Notebook: minibinder variants against a BMT5-like methyltransferase domain

The target is the 25S rRNA (uridine-N(3))-methyltransferase BMT5-like domain-containing protein from Pentapetalae.

Target sequence: MEAKRIKHYSNFHCTLLVGEGDFSFAACLARTFGSAANMVATSLDSRATLRVNYATSAIDNLETIEGLGGTVLHEVDAHTMSEHPILKHKSFDRIVYNFPHAGFSGPEATLDQIELHRDLVRGFLKNAKKMVTVDGEIHVTHKKAHPYSRWEIKELAEEQGLFLVEEVPFYMWDYEGYVNRRGSGFKCHGTFPVGEASTYKFTKNDHGMNCANALPNLSLADRVESV

Starting binder sequence: MYTVNSDVEQRKEGDVFYAKVLVIVYDDDDPEGEVEGVTEEIYEELEEEIEKTVKIVVKSYFGDREVEYESEPFLEDGKIFINLKAKPLKQ

A model of the two together, with the target as the first chain:
């Protein structure tokens, strides 16, 4: 099998995609790899809800992913995904949540709304930490400007005992066919807002503590790990 | 006295990127609330912020690629919009 790569992702990675909107990001990766055999793509929405919110484009993306051997799971809640019957026995080299969003209870900049978003990201990171492989990475892609800066993504990851490896700029051009839509933009069929954004990469391990054959590294013992 | 952000509807046809950008305006004295009912006076005050928004949207989509783009900002029903068309330079 030939190695294929797009930016941070390879067909050799076992990859979990969380909170997919219209599944266009997962479909982009699947098309680039020519396979989705190592991919599990998930969202909170049912298949019926996807049809209402995204029409045929989401269904076409799901067919692409499944036709290339990928697993699609509906109604997966990021707060509890590590206990999902299909996922709880799997580990992933990459766990990816692009542009997490808790849905609206009020305007984006209000403290109550921001706390809902922070709770979502916190729950995601807590669950992803249990599911990522020892050398794997958890990726969150997020807008940088107000009010999104107030979510404090790096601080939420630190609270979970995760380590920031890298913060890299995110560009839509790098991912052909990725058109992440929300049902609630300024039109119901609009695309997800994209401004200045970064992909934040987190790991379970402190990279300064990496040694070959250092499995009894006490820094790993300083954190409570669950499997 | 105002901070801006954007919400974007976009599509790509071939190599051409089309977007309708909603400029979201925040009053620095009340940063939890979006300014509703943007006046002509506020719109005129935000000329530089609108130009920066265009550059940010283009950059966030194309990265460091050389692009040509056209933008048409306008005020409609108390909201600031920008019609944006961009494509990579072939040469």
């Amino acid at each position: 099998m030939e190695a294929k790569r797009i930016k941070h992702y390879s067909n050799f990675h076992c990859t979990l995609l969380v909170g997919e909107g219209d599944f266009s990001f997962a479909a982009c990766l699947a098309r680039t790899f020519g396979s989705a055999a190592n991919m599990v793509a998930t969202s909170l929405d049912s298949r019926a809800t996807l049809r209402v919110n995204y029409a045929t484009s989401a269904i076409d993306n799901l067919e692409t992913i499944e036709g290339l051997g990928g697993t699609v799971l509906h109604e997966v809640d990021a707060h509890t995904m590590s206990e999902h019957p299909i996922l709880k026995h799997k580990s992933f080299d990459r766990i990816v949540y692009n542009f997490p969003h808790a849905g609206f209870s009020g305007p984006e900049a209000t403290l109550d709304q921001i706390e809902l978003h922070r709770d979502l990201v916190r729950g995601f990171l807590k669950n992803a930490k249990k599911m990522v492989t020892v050398d794997g990475e958890i990726h969150v892609t997020h807008k940088k400007a107000h009010p999104y800066s107030r979510w404090e993504i790096k601080e939420l990851a630190e609270e979970q005992g995760l380590f920031l490896v890298e913060e890299v700029p995110f560009y839509m051009w790098d991912y052909e066919g990725y058109v992440n839509r929300r049902g609630s933009g300024f039109k119901c069929h609009g695309t997800f807002p994209v401004g200045e954004a970064s992909t934040y990469k987190f790991t379970k391990n402190d990279h300064g503590m990496n040694c070959a054959n250092a499995l009894p590294n006490l820094s790993l013992a300083d954190r409570v790990e669950s499997v | 006295m105002y901070t801006v952000n954007s919400d974007v509807e976009q599509r790509k046809e071939g190599d051409v990127f089309y977007a309708k950008v909603l400029v979201i305006v925040y009053d620095d004295d009340d940063p939890e609330g979006e300014v509703e009912g943007v006046t002509e006076e506020i719109y005129e005050e935000l000329e530089e912020e609108i130009e920066k928004t265009v550059k940010i949207v283009v950059k966030s989509y194309f990265g460091d690629r050389e692009v040509e783009y056209e933008s048409e900002p306008f005020l409609e029903d108390g909201k600031i919009f920008i019609n944006l068309k961009a494509k990579p330079l072939k040469q």

Every structure and binding outcome below is computed, not measured, and any of them may be mistaken.

1. Scored the D64E mutant, made on the starting design; predicted verdict: strongly detrimental. The current lead stays as it was. Binder D64 lies in a loop and has no steady contact with the target. E64 has the same negative charge on a side chain one carbon longer. The mutant's placement on the target is too uncertain for any new contact to be read. With no contact lost at D64 itself, the interface does not explain the size of the drop.

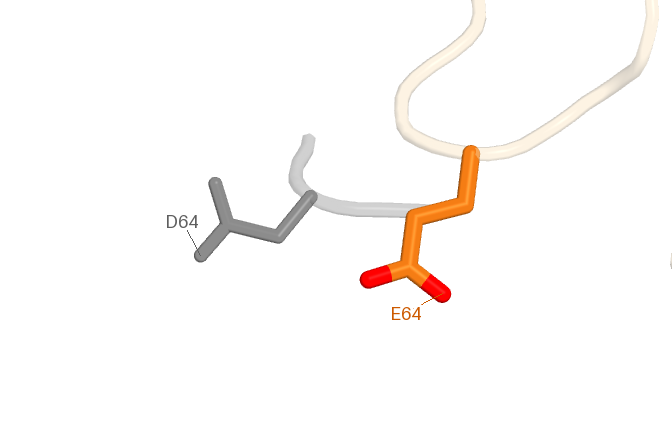
Close-up of D64E laid onto the earlier design's pose, with the old side chain gray, the new one orange, and no target residue (blue elsewhere) close enough to be drawn. These views use one predicted model apiece and draw its polar contacts as dashes; the discussion ignores those that don't recur across predictions.

2. For the V8A mutant, predicted affinity for the target relative to the current lead rises sharply, so A8 is carried forward. V8 sits in the binder's first strand, where its backbone hydrogen-bonds to target T191. A8 instead pairs backbone to backbone with target F192 and rests against V194. Nearby, the side chain of binder S6 gains a hydrogen bond to the backbone of V194. A likely reason is size: the smaller alanine may let this strand sit closer to the target.

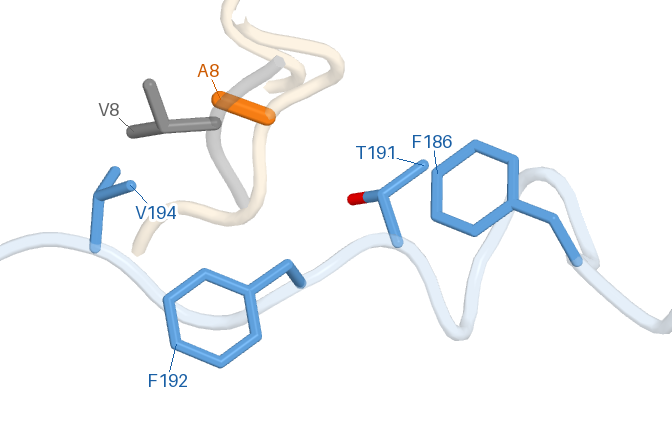
Close-up of V8A with target residues F186, T191, F192 and V194.

3. D7Q, E34L and R65F, made together, leave the binder much weaker by prediction, and the current lead is kept. In that lead, strand residue D7 hydrogen-bonds to target T191 and lies against T191 and F192. Loop residue R65 lies against target W173 and forms a salt bridge with D174. E34, also in a loop, has no steady contact. The mutant has no reliable pose, so its new contacts are unknown. Losing the charges of D7 and R65 may contribute, but the three replacements cannot be separated.

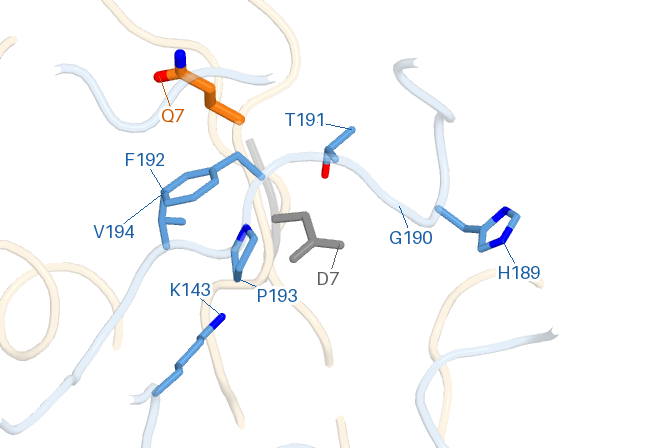
Close-up of D7Q laid onto the earlier design's pose, with target residues K143, H189, G190, T191, F192, P193 and V194.

4. Entry for D64E, now on the lead carrying A8; relative to that lead, predicted binding persists essentially unchanged. The replacement is not carried forward. D64 still makes no steady contact, and E64 only grazes target Y171. Keeping the negative charge may be why so little changes. The same replacement scored very differently on the starting design, so its effect seems to depend on the rest of the binder, and the contacts do not show how.

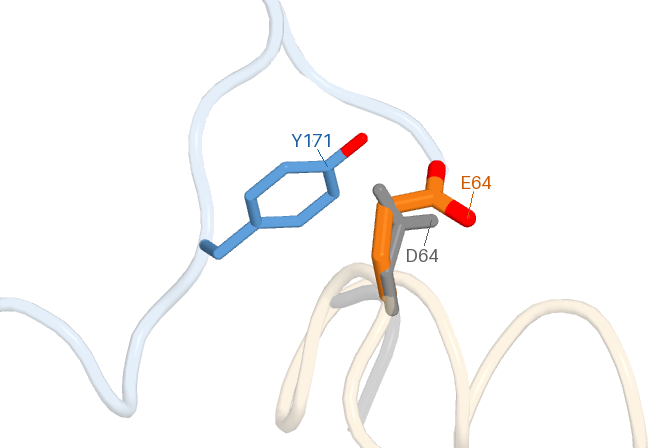
Close-up of D64E with target residue Y171.

5. Binding of the binder after F17Y, V38I and V58I is predicted to be better than that of the current lead, and all three are carried forward. F17 is in the second strand, V38 in a loop and V58 in the first helix. None has steady target contact before or after. The one gain listed is elsewhere: binder E9 now lies against target T191. The slightly larger isoleucines may fill space within the binder, but the contacts do not settle this, and no single replacement can take the credit.

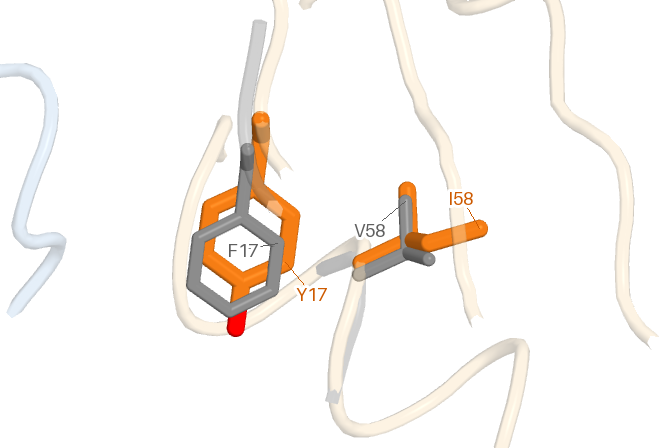
Close-up of F17Y and V58I, with no target residue close enough to be drawn.

6. Scored the Y61K mutant; predicted verdict: strongly detrimental. The current lead stays. Y61, in the first helix, covers target M172 and W173 and pairs backbone to backbone with W173. K61 has no dependable pose, so its contacts cannot be read. This is a single replacement, so the predicted loss belongs to position 61. Lysine's flexible, charged chain probably cannot stand in for an aromatic ring beside methionine and tryptophan.

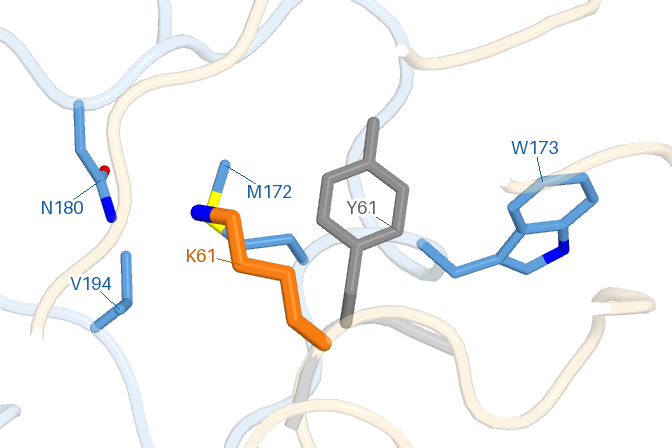
Close-up of Y61K laid onto the earlier design's pose, with target residues M172, W173, N180 and V194.

7. For the N5R, A8Q and E32Q mutant, predicted affinity relative to the current lead falls steeply, and none is carried forward. N5, in the first strand, uses its side chain to hydrogen-bond with target K143 and with the backbone of H146. R5 turns to P147 and Y148, with a hydrogen bond to Y148. Q8 only brushes F186, while Q32 keeps E32's contacts with A109 and T110. The binder shifts, and S6 loses both its bonds to V194. The larger side chains at 5 and 8 may push the strand out of place, though their shares are unknown.

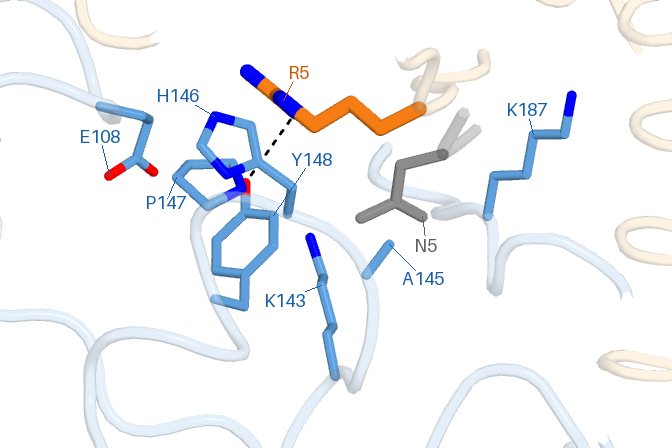
Close-up of N5R with target residues E108, K143, A145, H146, P147, Y148 and K187.

8. D7Y, I56Q and F62Y together leave the binder weaker by prediction, a plain loss rather than a large one, and the lead stands. D7 holds a salt bridge with target R182 and lies against T191 and F192. Y7 hydrogen-bonds to Y148 and touches Y148, F192 and P193, but cannot replace the salt bridge. In the first helix, I56 sits against G195, which Q56 merely skims; Y62 stays against W173, as F62 did. The missing negative charge opposite R182 is one plausible cause among the three changes.

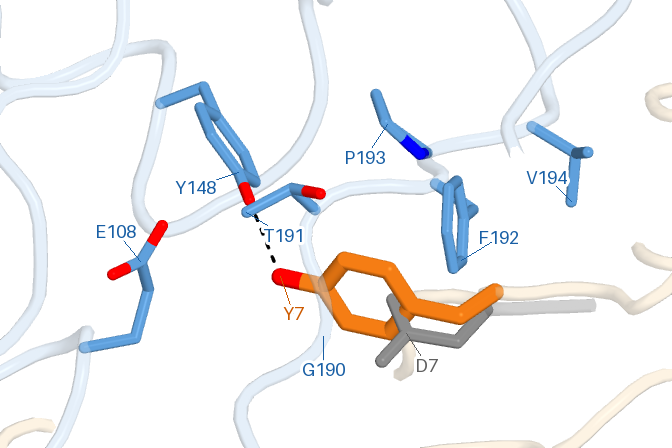
Close-up of D7Y with target residues E108, Y148, G190, T191, F192, P193 and V194.

9. Entry for F62I, R65Y and P88H; relative to the current lead, predicted binding deteriorates severely, and the lead is unchanged. All three original residues, from the first helix, a loop and the fourth strand, lie against one target residue, W173. The mutant's pose is not reliable enough to show what replaces those contacts. Disturbing three neighbors of the same tryptophan at once may undo much of that patch, but the result cannot say which change matters most.

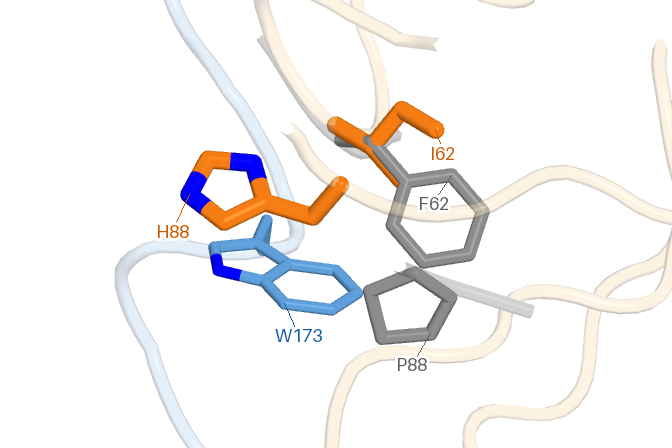
Close-up of F62I and P88H with target residue W173.

10. Binding of the binder after E9K, K12N and I56E is predicted to be far worse than that of the current lead, which is retained. K9 still lies against target T191, as E9 did. In the same strand, K12 reaches W173, but the shorter N12 has no steady contact. In the helix, I56 rests on G195, whereas E56 scarcely meets it. Losing the long side chain of K12 and the greasy one of I56 probably costs contact, though the combined mutant does not divide the blame.

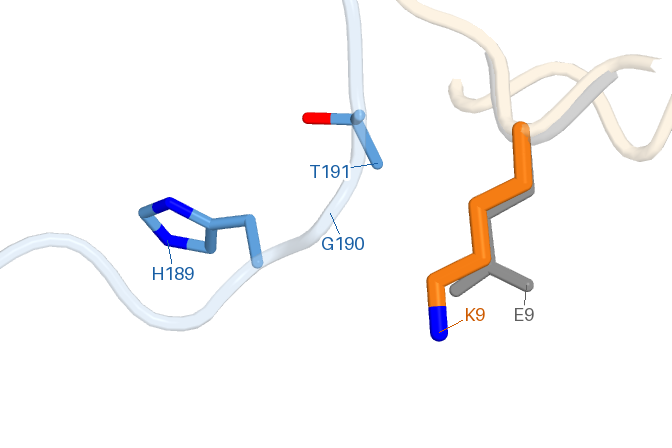
Close-up of E9K with target residues H189, G190 and T191.

11. Scored the Y26S, S60E and R65E mutant; predicted verdict: strongly detrimental, with the lead kept. Y26, in the second strand, covers target A109, H146 and P147. Helix residue S60 pairs backbone to backbone with M172 and sits against G195, while R65 lies against W173. No trustworthy pose remains to show the new contacts. Serine has no aromatic ring to cover Y26's patch, which may be part of the loss; the other two changes could matter as much.

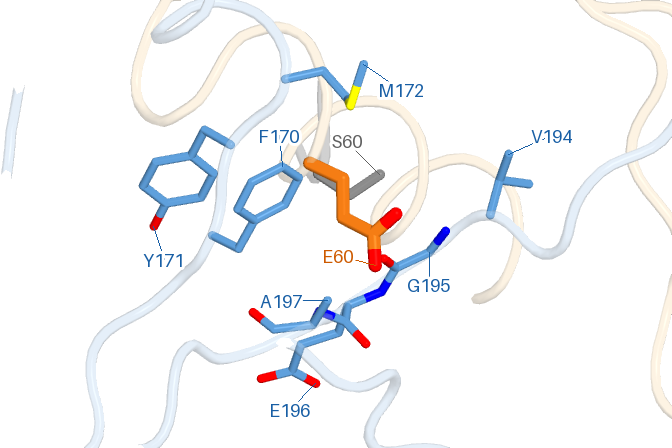
Close-up of S60E laid onto the earlier design's pose, with target residues F170, Y171, M172, V194, G195, E196 and A197.

12. For the R65L mutant, predicted affinity relative to the current lead drops sharply, and R65 stays. L65 still touches target W173, as R65 did. Q10 gains contact with F192 and K59 with Y171, but S6 loses its backbone pairing with V194, D7 its contact with F192 and E9 its contact with T191. Here the replacement is alone, so the predicted loss traces to position 65. Arginine's positive charge may matter beyond simple contact with the tryptophan.

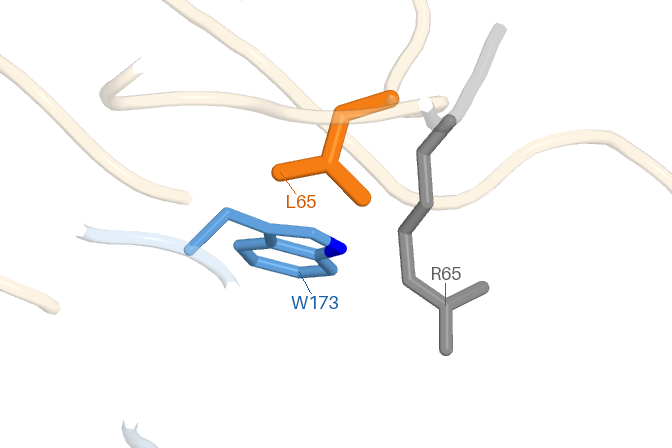
Close-up of R65L with the old binder laid onto the new pose and target residue W173.

13. Y26G, P31N and S60F together leave the binder far weaker by prediction, and the lead holds. G26 only grazes target H146, losing Y26's cover over A109 and P147. The loop's P31 bonds to H146 through its backbone; N31 does so through its side chain. F60 keeps the backbone pairing with M172 and touches F99, F170, M172, F192, V194, G195 and A197, yet the binder shifts. Phenylalanine is much larger than serine and may force that movement. More contact at one position does not ensure better predicted binding.

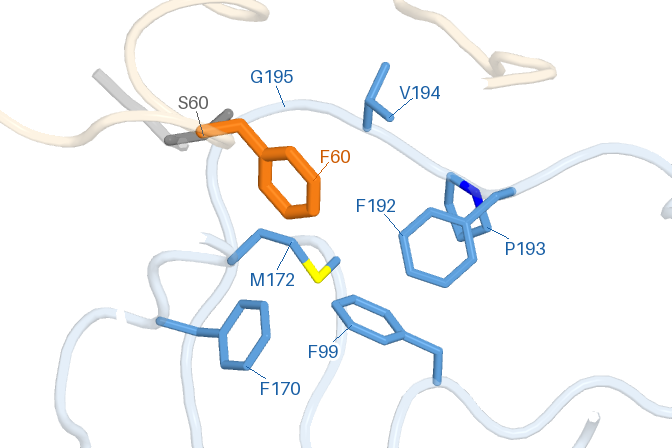
Close-up of S60F with target residues F99, F170, M172, F192, P193, V194 and G195.

14. Entry for N5Y, E32R and V57L; relative to the current lead, predicted binding deteriorates severely, and nothing is carried forward. N5 bonds to target K143 and to the backbone of H146, loop residue E32 lies against A109 and T110, and helix residue V57 touches V194. The mutant's position is too uncertain to read. Tyrosine is much bulkier than asparagine and lacks its amide, so Y5 may not preserve those bonds, but the other replacements remain possible causes.

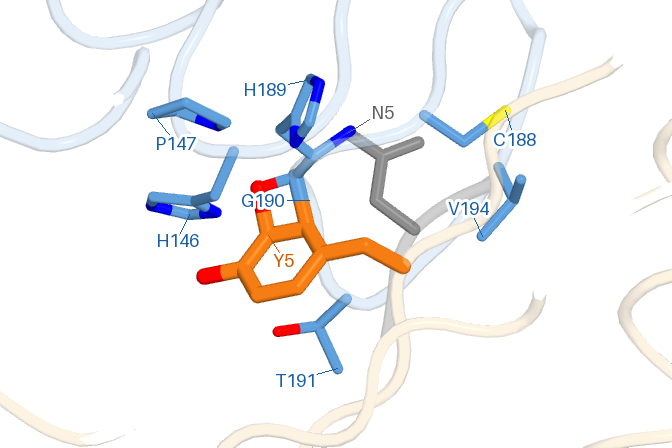
Close-up of N5Y with target residues H146, P147, C188, H189, G190, T191 and V194.

15. Binding of the binder after K12V, E32A and R65Y is predicted to be far worse than that of the current lead, which remains in place. K12 and R65 both lie against target W173, and E32 covers A109 and T110. No contacts can be read with confidence for the mutant. Valine and alanine are shorter than the residues they replace and may not reach as far, while tyrosine removes R65's positive charge. The trial does not rank these changes.

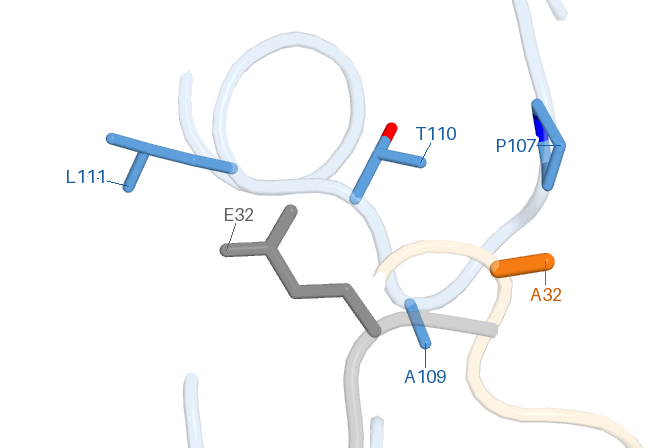
Close-up of E32A laid onto the earlier design's pose, with target residues P107, A109, T110 and L111.

16. Scored the N5E, S6W and K12N mutant; predicted verdict: strongly detrimental, so the lead is unchanged. All three positions are in the first strand. N5 bonds to target K143 and H146. S6 bonds to K143 through its backbone and to V194 through both backbone and side chain, and K12 lies against W173. The new pose is unreliable. Tryptophan is far bulkier than serine and may not fit where S6 sits so close to the target, though the changes cannot be separated.

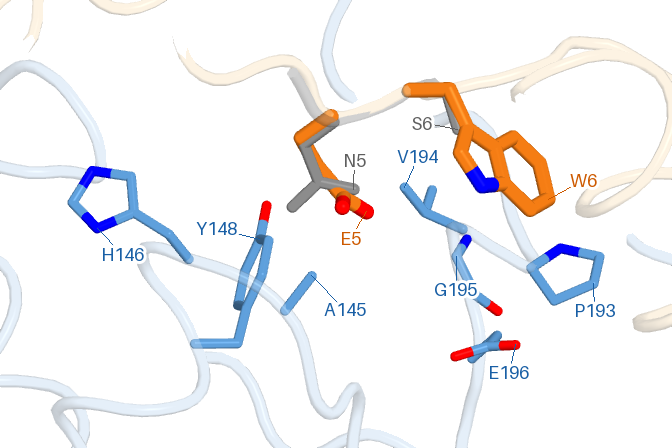
Close-up of N5E and S6W with target residues A145, H146, Y148, P193, V194, G195 and E196.

17. For the E32I, Y61R and F62Y mutant, predicted affinity relative to the current lead falls steeply, and none of the three is kept. E32 lies against target A109 and T110, Y61 covers M172 and W173, and F62 also meets W173. The mutant yields no settled pose. R61 removes an aromatic ring from the tryptophan patch, as K61 does, which may explain part of the loss. E32I and F62Y may also contribute.

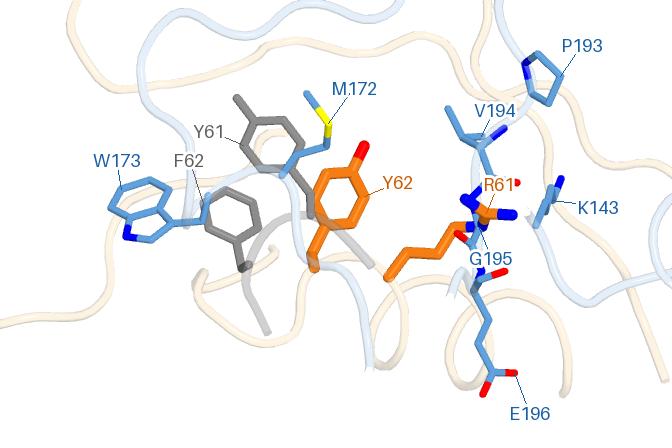
Close-up of Y61R and F62Y laid onto the earlier design's pose, with target residues K143, M172, W173, P193, V194, G195 and E196.

The best design overall is the lead from trial 5, carrying V8A, F17Y, V38I and V58I. It is predicted to bind far better than the starting design.

Final binder sequence: MYTVNSDAEQRKEGDVYYAKVLVIVYDDDDPEGEVEGITEEIYEELEEEIEKTVKIVIKSYFGDREVEYESEPFLEDGKIFINLKAKPLKQ

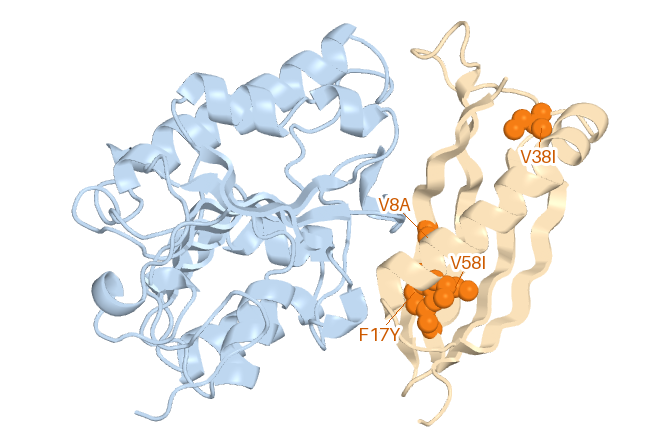
The whole final complex, with the target pale blue, the binder pale orange, and the side chains that differ from the start shown as orange spheres.

What this target wants from a binder

The predictions favor a first strand with small or modest side chains where it runs closest to the target: N5 at K143 and H146, S6 at K143 and V194, and A8 at F192 and V194. The predicted gain from V8A is the clearest evidence; the larger residues tried at 5, 6 and 8 all came in losing combinations. They also favor a negative charge at D7, opposite R182, and a long side chain at K12, though neither is tested alone.

Around M172 and W173, the predictions favor aromatic Y61 and positively charged R65, each supported by a single replacement. F62 and P88 complete the patch with less certain roles. Y26 appears to need its ring over A109, H146 and P147, I56 its greasy side chain at G195, and S60 its small size, all with the doubt of combined changes. Best avoided are bulk along the first strand, a charged chain in place of Y61, and the assumption that added contact will raise predicted affinity.